# Shaping a nanobody against HicA

The target is a HicA protein from Rhizobiaceae, or possibly one domain of it: MKPAVIREIKELAAEAGADSWELIREGKHLIIDFRFPDRTVRQVMAATPSGPRARRNEAAWLRRKAAA

The starting binder is a nanobody (VHH) of 126 residues: EVQLQASGGGLVQAGGSLRLSCAASGRTISTYVVAWFRQAPGKEREFVTAISWNGGSTSYTDSVKGRFTISRDNAKNTVYLEMNSLKPEDTAVYYCATVETPTEYDDWEPEDFEYWGQGTQVTVSS

Modelled complex:
């Protein structure tokens, strides 16, 4: 996994309020488990950087899933 | 939790048409991507088509472009696959699958999807 993608995941986790994350699968897409105090949320992400707009959108959706 | 029910399969002559439905329950899928995959005997499950959560983006595998159309009706919590000009090579069990994401891809893989329906058999005779 490329360093730029690792930075993107770390920034996404911080923005969404996740305590940690774990790479579950690396392929054309990434499957990442984001750990929150009450639950773990699995998210599909691009295997290559897709841009800052995508990160903000995914952070918002991740927060919604975590709050659900 | 989302439960998916695929239906509408059957036996049809080459050149014929079928319309498959993927009905969701448990949650609304209005924020979910829905895709169709198919699996012929002895082969791996392959991507057929996907539609974004708002219907604004669709993707198709090359072999079905121009013949298949995916659509969604979020009010009915259902996604449809209209299949026209069917060929014997389209014979397979068709599965619908879904994942909650705003992101639009054209290279979906089965492992990307969180929930899967039971398949519906499509058989195209020559």
């Amino acid at each position: 996994m490329k360093p730029a993608v690792i930075r993107e995941i770390k920034e996404l986790a911080a923005e969404a309020g996740a305590d940690s994350w774990e790479l579950i699968r690396e392929g054309k897409h990434l499957i990442i488990d984001f750990r929150f105090p009450d639950r773990t949320v699995r998210q599909v992400m691009a295997a290559t950087p897709s841009g800052p707009r995508a990160r903000r959108n995914e952070a918002a959706w991740l927060r919604r899933k975590a709050a659900a | 939790e989302v439960q998916l029910q695929a239906s509408g399969g059957g036996l049809v002559q080459a050149g014929g048409s079928l319309r498959l439905s993927c009905a969701a329950s448990g949650r609304t899928i209005s924020t979910y991507v829905v895709a169709w995959f198919r699996q012929a005997p002895g082969k791996e499950r392959e991507f057929v088509t996907a539609i974004s959560w708002n219907g604004g983006s669709t993707s198709y595998t090359d072999s079905v472009k121009g013949r298949f159309t995916i659509s969604r009706d979020n009010a009915k919590n259902t996604v449809y696959l209209e299949m026209n000009s069917l060929k014997p090579e389209d014979t397979a069990v068709y599965y619908c699958a879904t994942v909650e994401t705003p992101t639009e891809y054209d290279d979906w893989e089965p492992e990307d999807f969180e929930y899967w329906g039971q398949g519906t058999q499509v058989t195209v005779s020559s």

The site on HicA includes strand residues R25, I31, Q43, V44 and M45, loop residues G27, K28, H29 and A46, and helical residues N57, W61, R64 and K65. Numbering runs sequentially along each chain, without an antibody numbering scheme.

Nothing here comes from a binding experiment: every structure and every outcome is a prediction. A script picks the mutations, and each candidate is built on and compared with the incumbent, the best design so far.

## CDR3 and the target's loops

The first candidate carries Y105N in CDR3, the binder's third antigen-binding loop. The starting design cannot be placed reliably on HicA, so we cannot say what Y105 touches. What would you expect this mutation to do to binding, if anything?

Probably strengthen it, according to the prediction. A well-defined complex appears, with binder N105 resting against target H29. Perhaps the smaller amide fits where a tyrosine ring is too bulky, though there is no earlier structure to check this against. Y105N is carried forward.

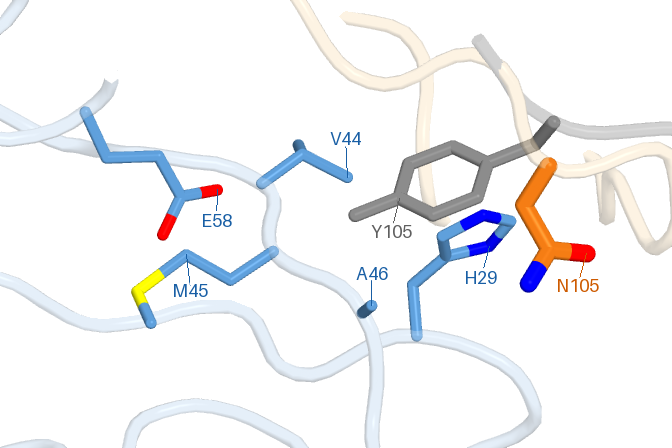
Y105N is shown near target H29, V44, M45 and A46, with the old side chain in gray, the new one in orange and target residues in blue. Throughout, dashed lines are the polar contacts of just the one model drawn; the text goes by what most predictions agree on, which may be fewer bonds.

## CDR1 and the helical face

In the binder's CDR1, T31 lies against target W61. Would T31Y be worth keeping for the sake of binding?

Not especially, as predicted binding barely changes. The tyrosine reaches target R64 as well as W61, and binder E100 gains a salt bridge to R64. These extra contacts bring no evident benefit, so the incumbent stays.

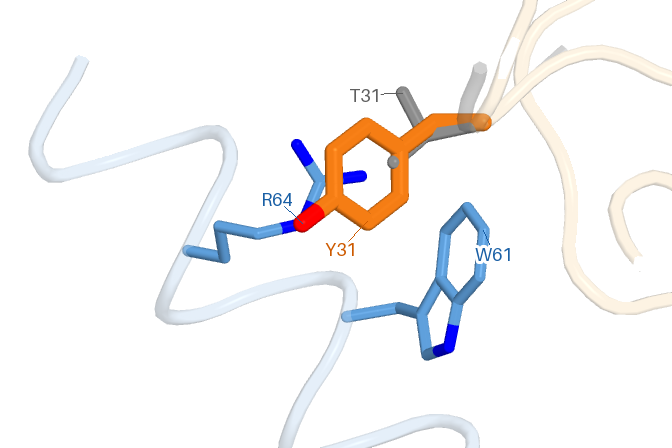
T31Y is shown beside target W61 and R64.

## CDR3 between strand and helix

Binder T101 touches target V44 and hydrogen-bonds to its backbone, while binder P102 sits against target W61. After T101A and P102A together, does the nanobody bind more or less avidly?

Far less avidly, the prediction suggests, and the binder no longer has a dependable placement. Alanine lacks both threonine's hydroxyl and proline's backbone-constraining ring. Either loss could matter, and this candidate cannot separate them.

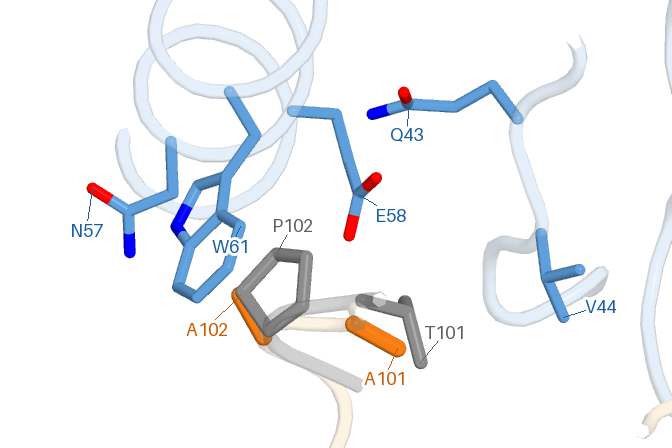
T101A and P102A are shown with target Q43, V44, N57, E58 and W61.

T101N replaces just the threonine that bonds to the backbone of target V44. What consequence does it have for binding?

Predicted binding becomes much weaker, with no trustworthy complex to inspect. Asparagine can form hydrogen bonds too, so polarity alone seems insufficient. In this version of the loop, its longer reach may put the bonding group in an awkward place.

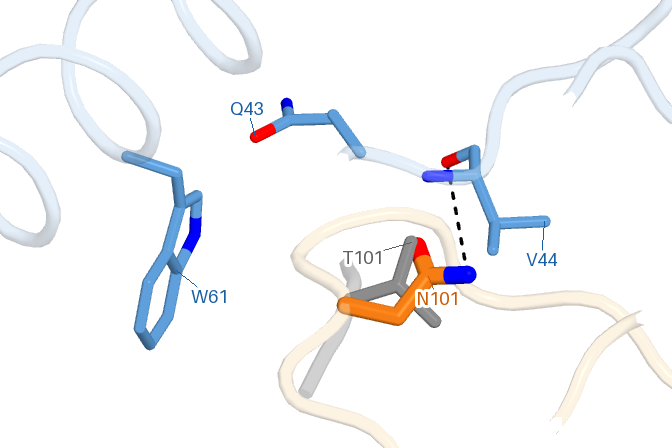
T101N is shown near target Q43, V44 and W61.

T101P puts a proline at that same contact with target V44. What would you expect from this candidate?

Expect much weaker binding, since the modelled nanobody loses its defined position on HicA. Proline has neither a hydrogen-bonding side chain nor a backbone NH, and a second proline beside P102 may also bend the loop unfavorably.

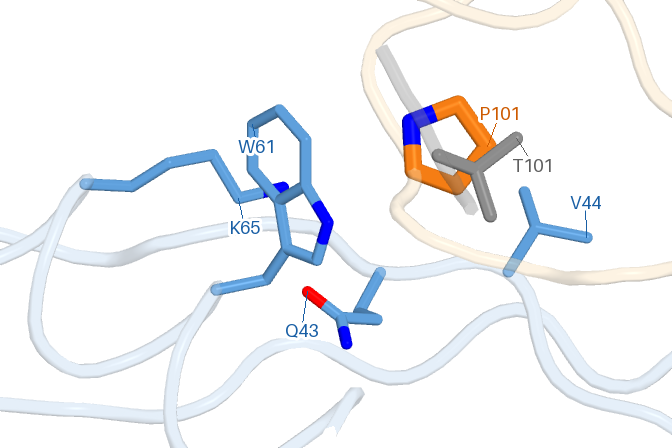
T101P is shown with target Q43, V44, W61 and K65.

The next candidate combines T101P with P102V, changing the residues that meet target V44 and W61, respectively. Does the pair bring about stronger binding than the incumbent's?

No, computed binding weakens sharply, and the arrangement of the two proteins is uncertain. Shifting the proline one place earlier avoids consecutive prolines, but it still removes the hydrogen-bonding side chain at 101, which may be part of the trouble.

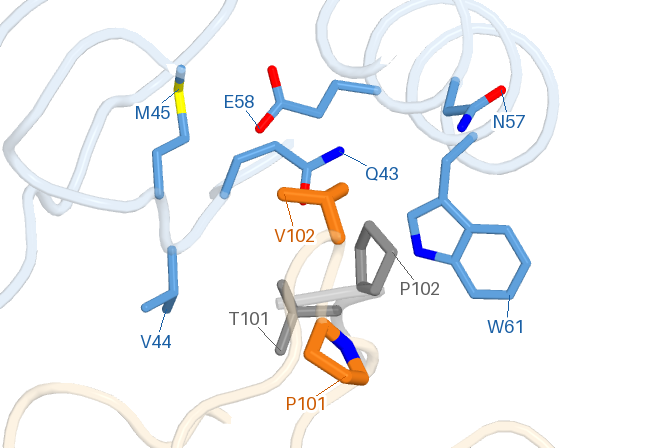
T101P and P102V are shown among target Q43, V44, M45, E58 and W61.

P102R exchanges the proline against target W61 for a long, positively charged side chain. What do you think that does to binding strength?

It probably weakens it a great deal, and no convincing complex is predicted. Arginine could in principle stack on tryptophan or pair with nearby target E58, but proline's compact shape and rigidity may be worth more. The incumbent still carries only Y105N.

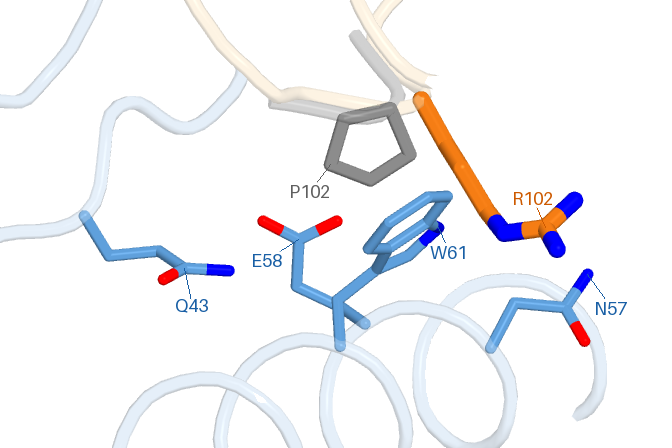
P102R is shown near target Q43, N57, E58 and W61.

One step along the loop, binder T103 also hydrogen-bonds to the backbone of target V44. If T103L were adopted, would it be worth keeping?

Yes, predicted binding improves greatly. Leucine gives up the hydrogen bond and nestles against target H29, V44, M45 and A46, while binder D107 loses a backbone hydrogen bond to H29. Burying a nonpolar side chain on this largely hydrophobic patch plausibly outweighs both losses. The incumbent now carries T103L and Y105N.

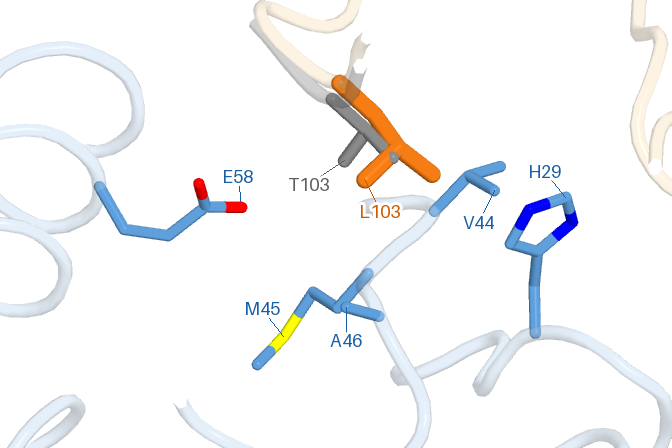
T103L is shown with target H29, V44, M45 and A46.

L103P replaces that new leucine, which lies across target H29, V44, M45 and A46. Does the binder now hold on more or less avidly?

Much less avidly, it seems from the prediction, which yields no settled binding position. Proline is nonpolar too, but its ring folds back onto the backbone. It probably cannot cover the same patch and may distort the loop.

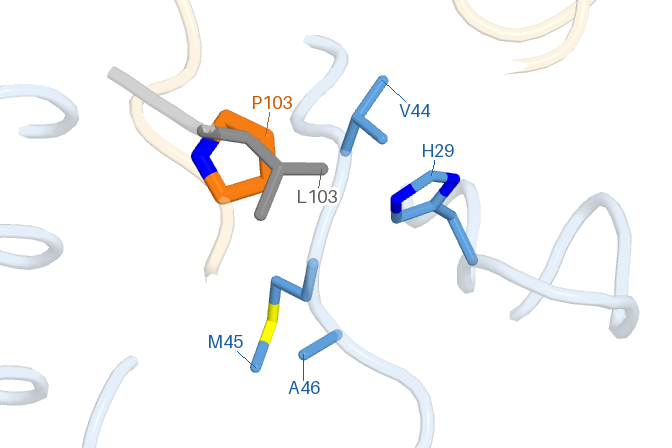
L103P is shown beside target H29, V44, M45 and A46.

## The basic patch at target R25 and K28

Binder E109 forms a salt bridge with target R25 and leans against target K28. What does E109Y mean for binding?

Binding is predicted to become far weaker, and the complex can no longer be modelled with confidence. A likely reason is charge: glutamate complements these basic residues, whereas a neutral tyrosine cannot maintain the salt bridge.

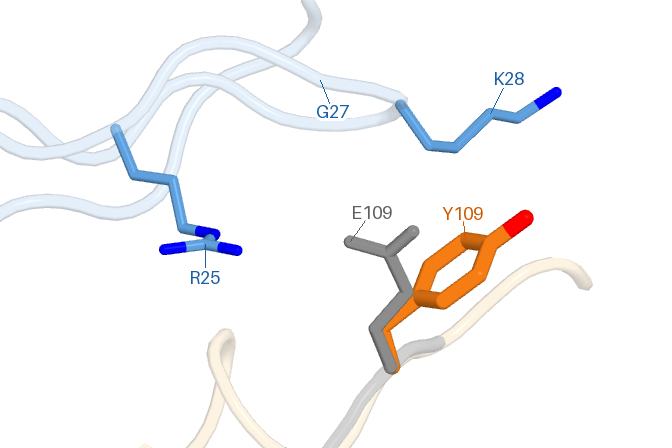
E109Y is shown with target R25, G27 and K28.

## Around target W61 and across the site

In the incumbent, binder P102 touches target E58 and W61. What would you expect if P102V were applied by itself?

Expect much weaker binding, as the calculation finds no reliable fit to HicA. Valine is close to proline in size and is also nonpolar, which suggests that proline's ring or its effect on the backbone matters here.

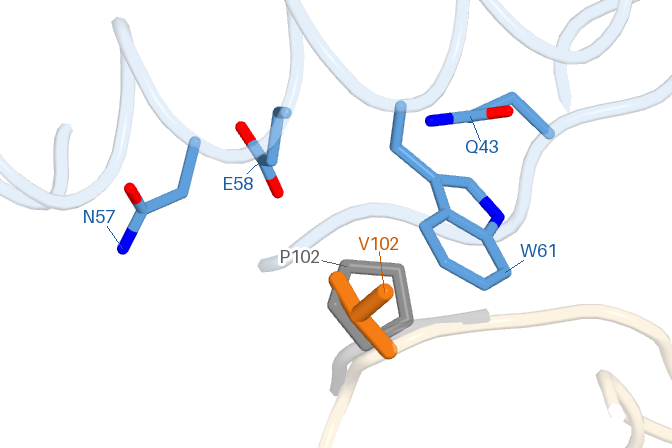
P102V is shown near target Q43, N57, E58 and W61.

Now T31Y and T101N arrive together. Binder T31 contacts target W61, and binder T101 hydrogen-bonds to the backbone of target V44. Does this candidate bind more strongly than the incumbent?

Yes, much stronger binding is predicted. Y31 lies against target W61 and R64, N101 keeps the bond to the V44 backbone, and binder D107 gains contact with target H29. Both mutations join the incumbent.

Earlier, T31Y alone makes little difference and T101N alone does serious harm, but both of those candidates have threonine at 103. Leucine there may seat the loop in a way that suits asparagine, or the two new mutations may cooperate. Neither is tried singly alongside L103, so neither can claim the credit.

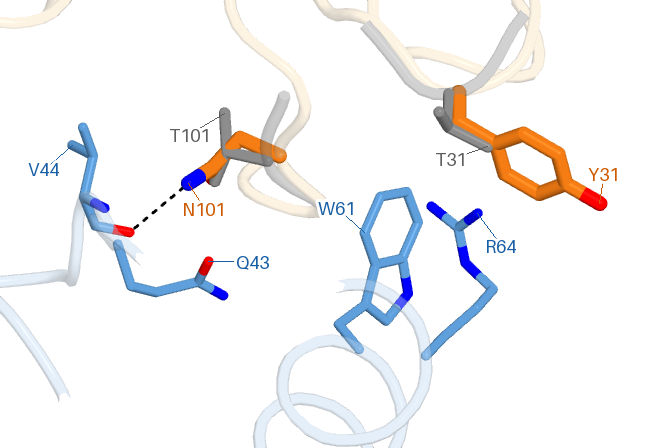
T31Y and T101N are shown with target Q43, V44, W61 and R64.

The next candidate pairs Y31W with E111D. Binder Y31 rests on target W61 and R64, while binder E111 lies along target R25 and forms a salt bridge with it. What would you expect these mutations to do to binding?

Probably weaken it, by the prediction. W31 touches the same residues as the tyrosine, but D111 only grazes target R25 and I31, and binder D112 picks up a salt bridge to R25. Aspartate may be too short to do the glutamate's job, although the bulkier tryptophan could also contribute.

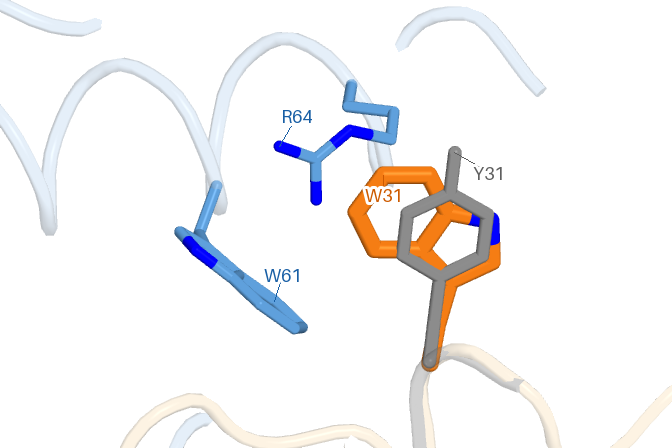
Y31W is shown beside target W61 and R64.

Another candidate combines P102V and E109Y. Binder P102 meets target W61, while binder E109 pairs with target R25, touches target K28 and hydrogen-bonds to the K28 backbone. Would this pair be worth adopting?

No, predicted binding declines steeply. V102 contacts target W61 and L62 and makes a backbone hydrogen bond to target Q43. Y109 lies against target K28 and H29, without the glutamate's salt bridge or hydrogen bond.

The changes spread through CDR3. Binder N101 gains packing against target V44, and D107 gains a backbone hydrogen bond to target H29. Meanwhile, binder E100 loses its backbone bond to target K65, L103 loses contact with H29, and N105 loses its hydrogen bond to H29. The new contacts apparently do not repay the losses, consistent with each mutation faring badly alone.

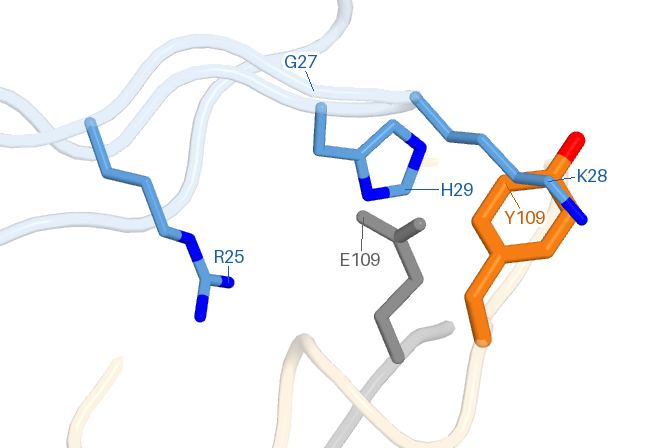
E109Y is shown near target R25, G27, K28 and H29.

## CDR3 beside target V44 and W61

Binder L103 now sits against target H29, V44 and M45. After L103V, is binding more or less avid?

Far less avid, it appears, with no secure placement in the prediction. Valine is shorter than leucine and branches closer to the backbone. Together with the threonine and proline results, this suggests that the patch needs leucine's reach and shape as well as its hydrophobicity.

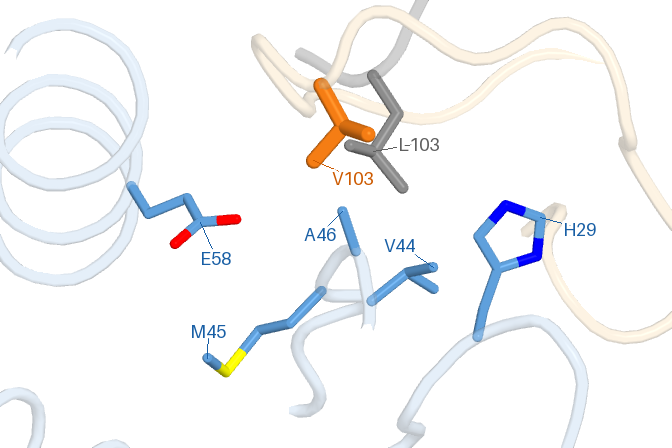
L103V is shown with target H29, V44, M45 and A46.

P102Y puts an aromatic ring where the binder's proline meets target W61. What is the consequence for binding?

Modelled binding becomes weaker. The tyrosine retains contact with W61 and also touches and hydrogen-bonds to target E58, so the contacts do not explain the decline. The cost may lie in freeing a backbone that proline holds in shape.

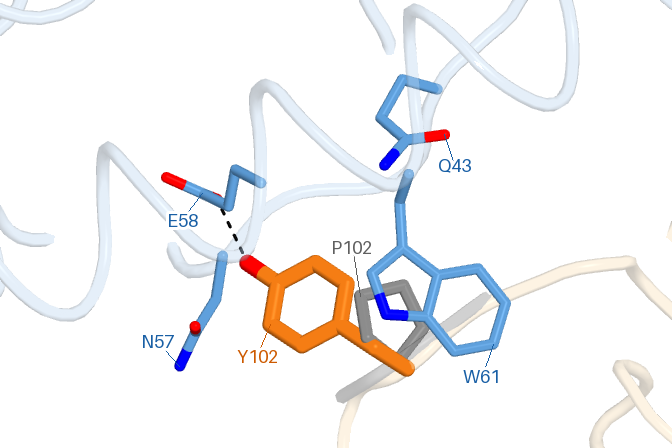
P102Y is shown among target Q43, N57, E58 and W61.

P102I replaces the same proline against target W61 with a branched, nonpolar side chain. What would you expect this time?

Expect weaker binding, going by the prediction. Isoleucine still rests on W61, so simply touching the tryptophan seems not to be enough. As with the other replacements at 102, the loss of proline's constraint is a plausible cause. The incumbent stays.

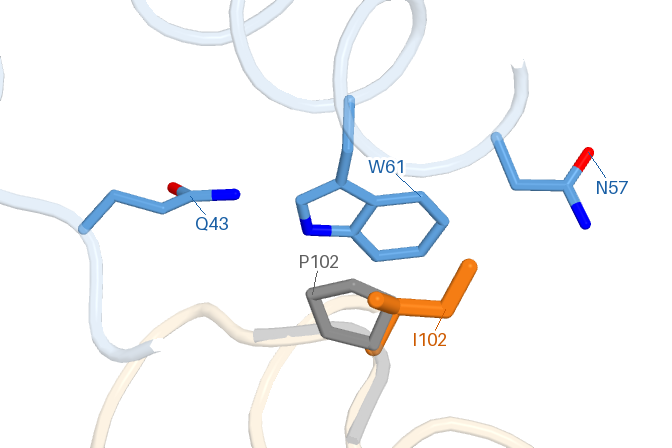
P102I is shown near target Q43, N57 and W61.

## What HicA wants from a binder

The best design carries T31Y, T101N, T103L and Y105N. It has a confidently modelled interface and is predicted to bind far better than the starting nanobody.

Its sequence is: EVQLQASGGGLVQAGGSLRLSCAASGRTISYYVVAWFRQAPGKEREFVTAISWNGGSTSYTDSVKGRFTISRDNAKNTVYLEMNSLKPEDTAVYYCATVENPLENDDWEPEDFEYWGQGTQVTVSS

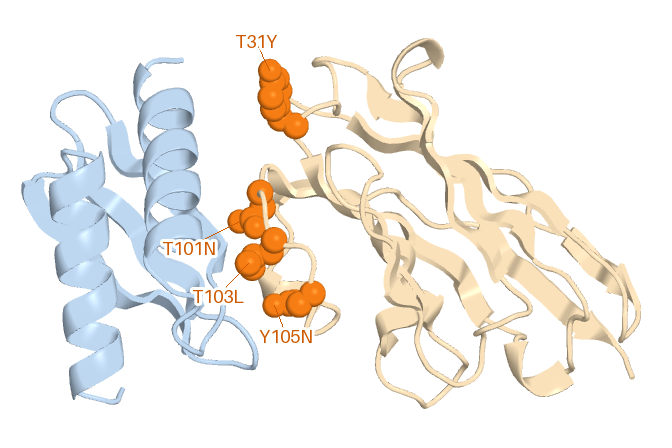
The whole final complex is shown with HicA in pale blue, the nanobody in pale orange and the side chains that differ from the start as orange spheres.

The predictions favor an interface carried mostly by CDR3. They prefer leucine at binder position 103 to cover target H29, V44 and M45, and proline at 102 against target W61. Position 101 appears to need a side chain that can hydrogen-bond to the backbone of target V44, with asparagine favored only in the company of Y31 and L103. At 105, a small polar asparagine is preferred to tyrosine, and it joins binder D107, W108 and D112 around target H29.

On the helical face, binder Y31 and W53 offer aromatic surfaces to target W61, while binder E100 touches W61 and makes a backbone hydrogen bond to target K65. The tyrosine's own contribution remains unresolved. At the basic patch, the predictions favor glutamates at binder 109 and 111, both paired with target R25, with the clearer evidence at 109.

The changes to avoid, on these predictions, are replacing P102, putting proline at 101 or 103, shortening L103 and trading the charge at 109 for an aromatic ring. Extra contacts alone are a poor guide on this surface, and a mutation that fares badly in one design can still belong in a better combination.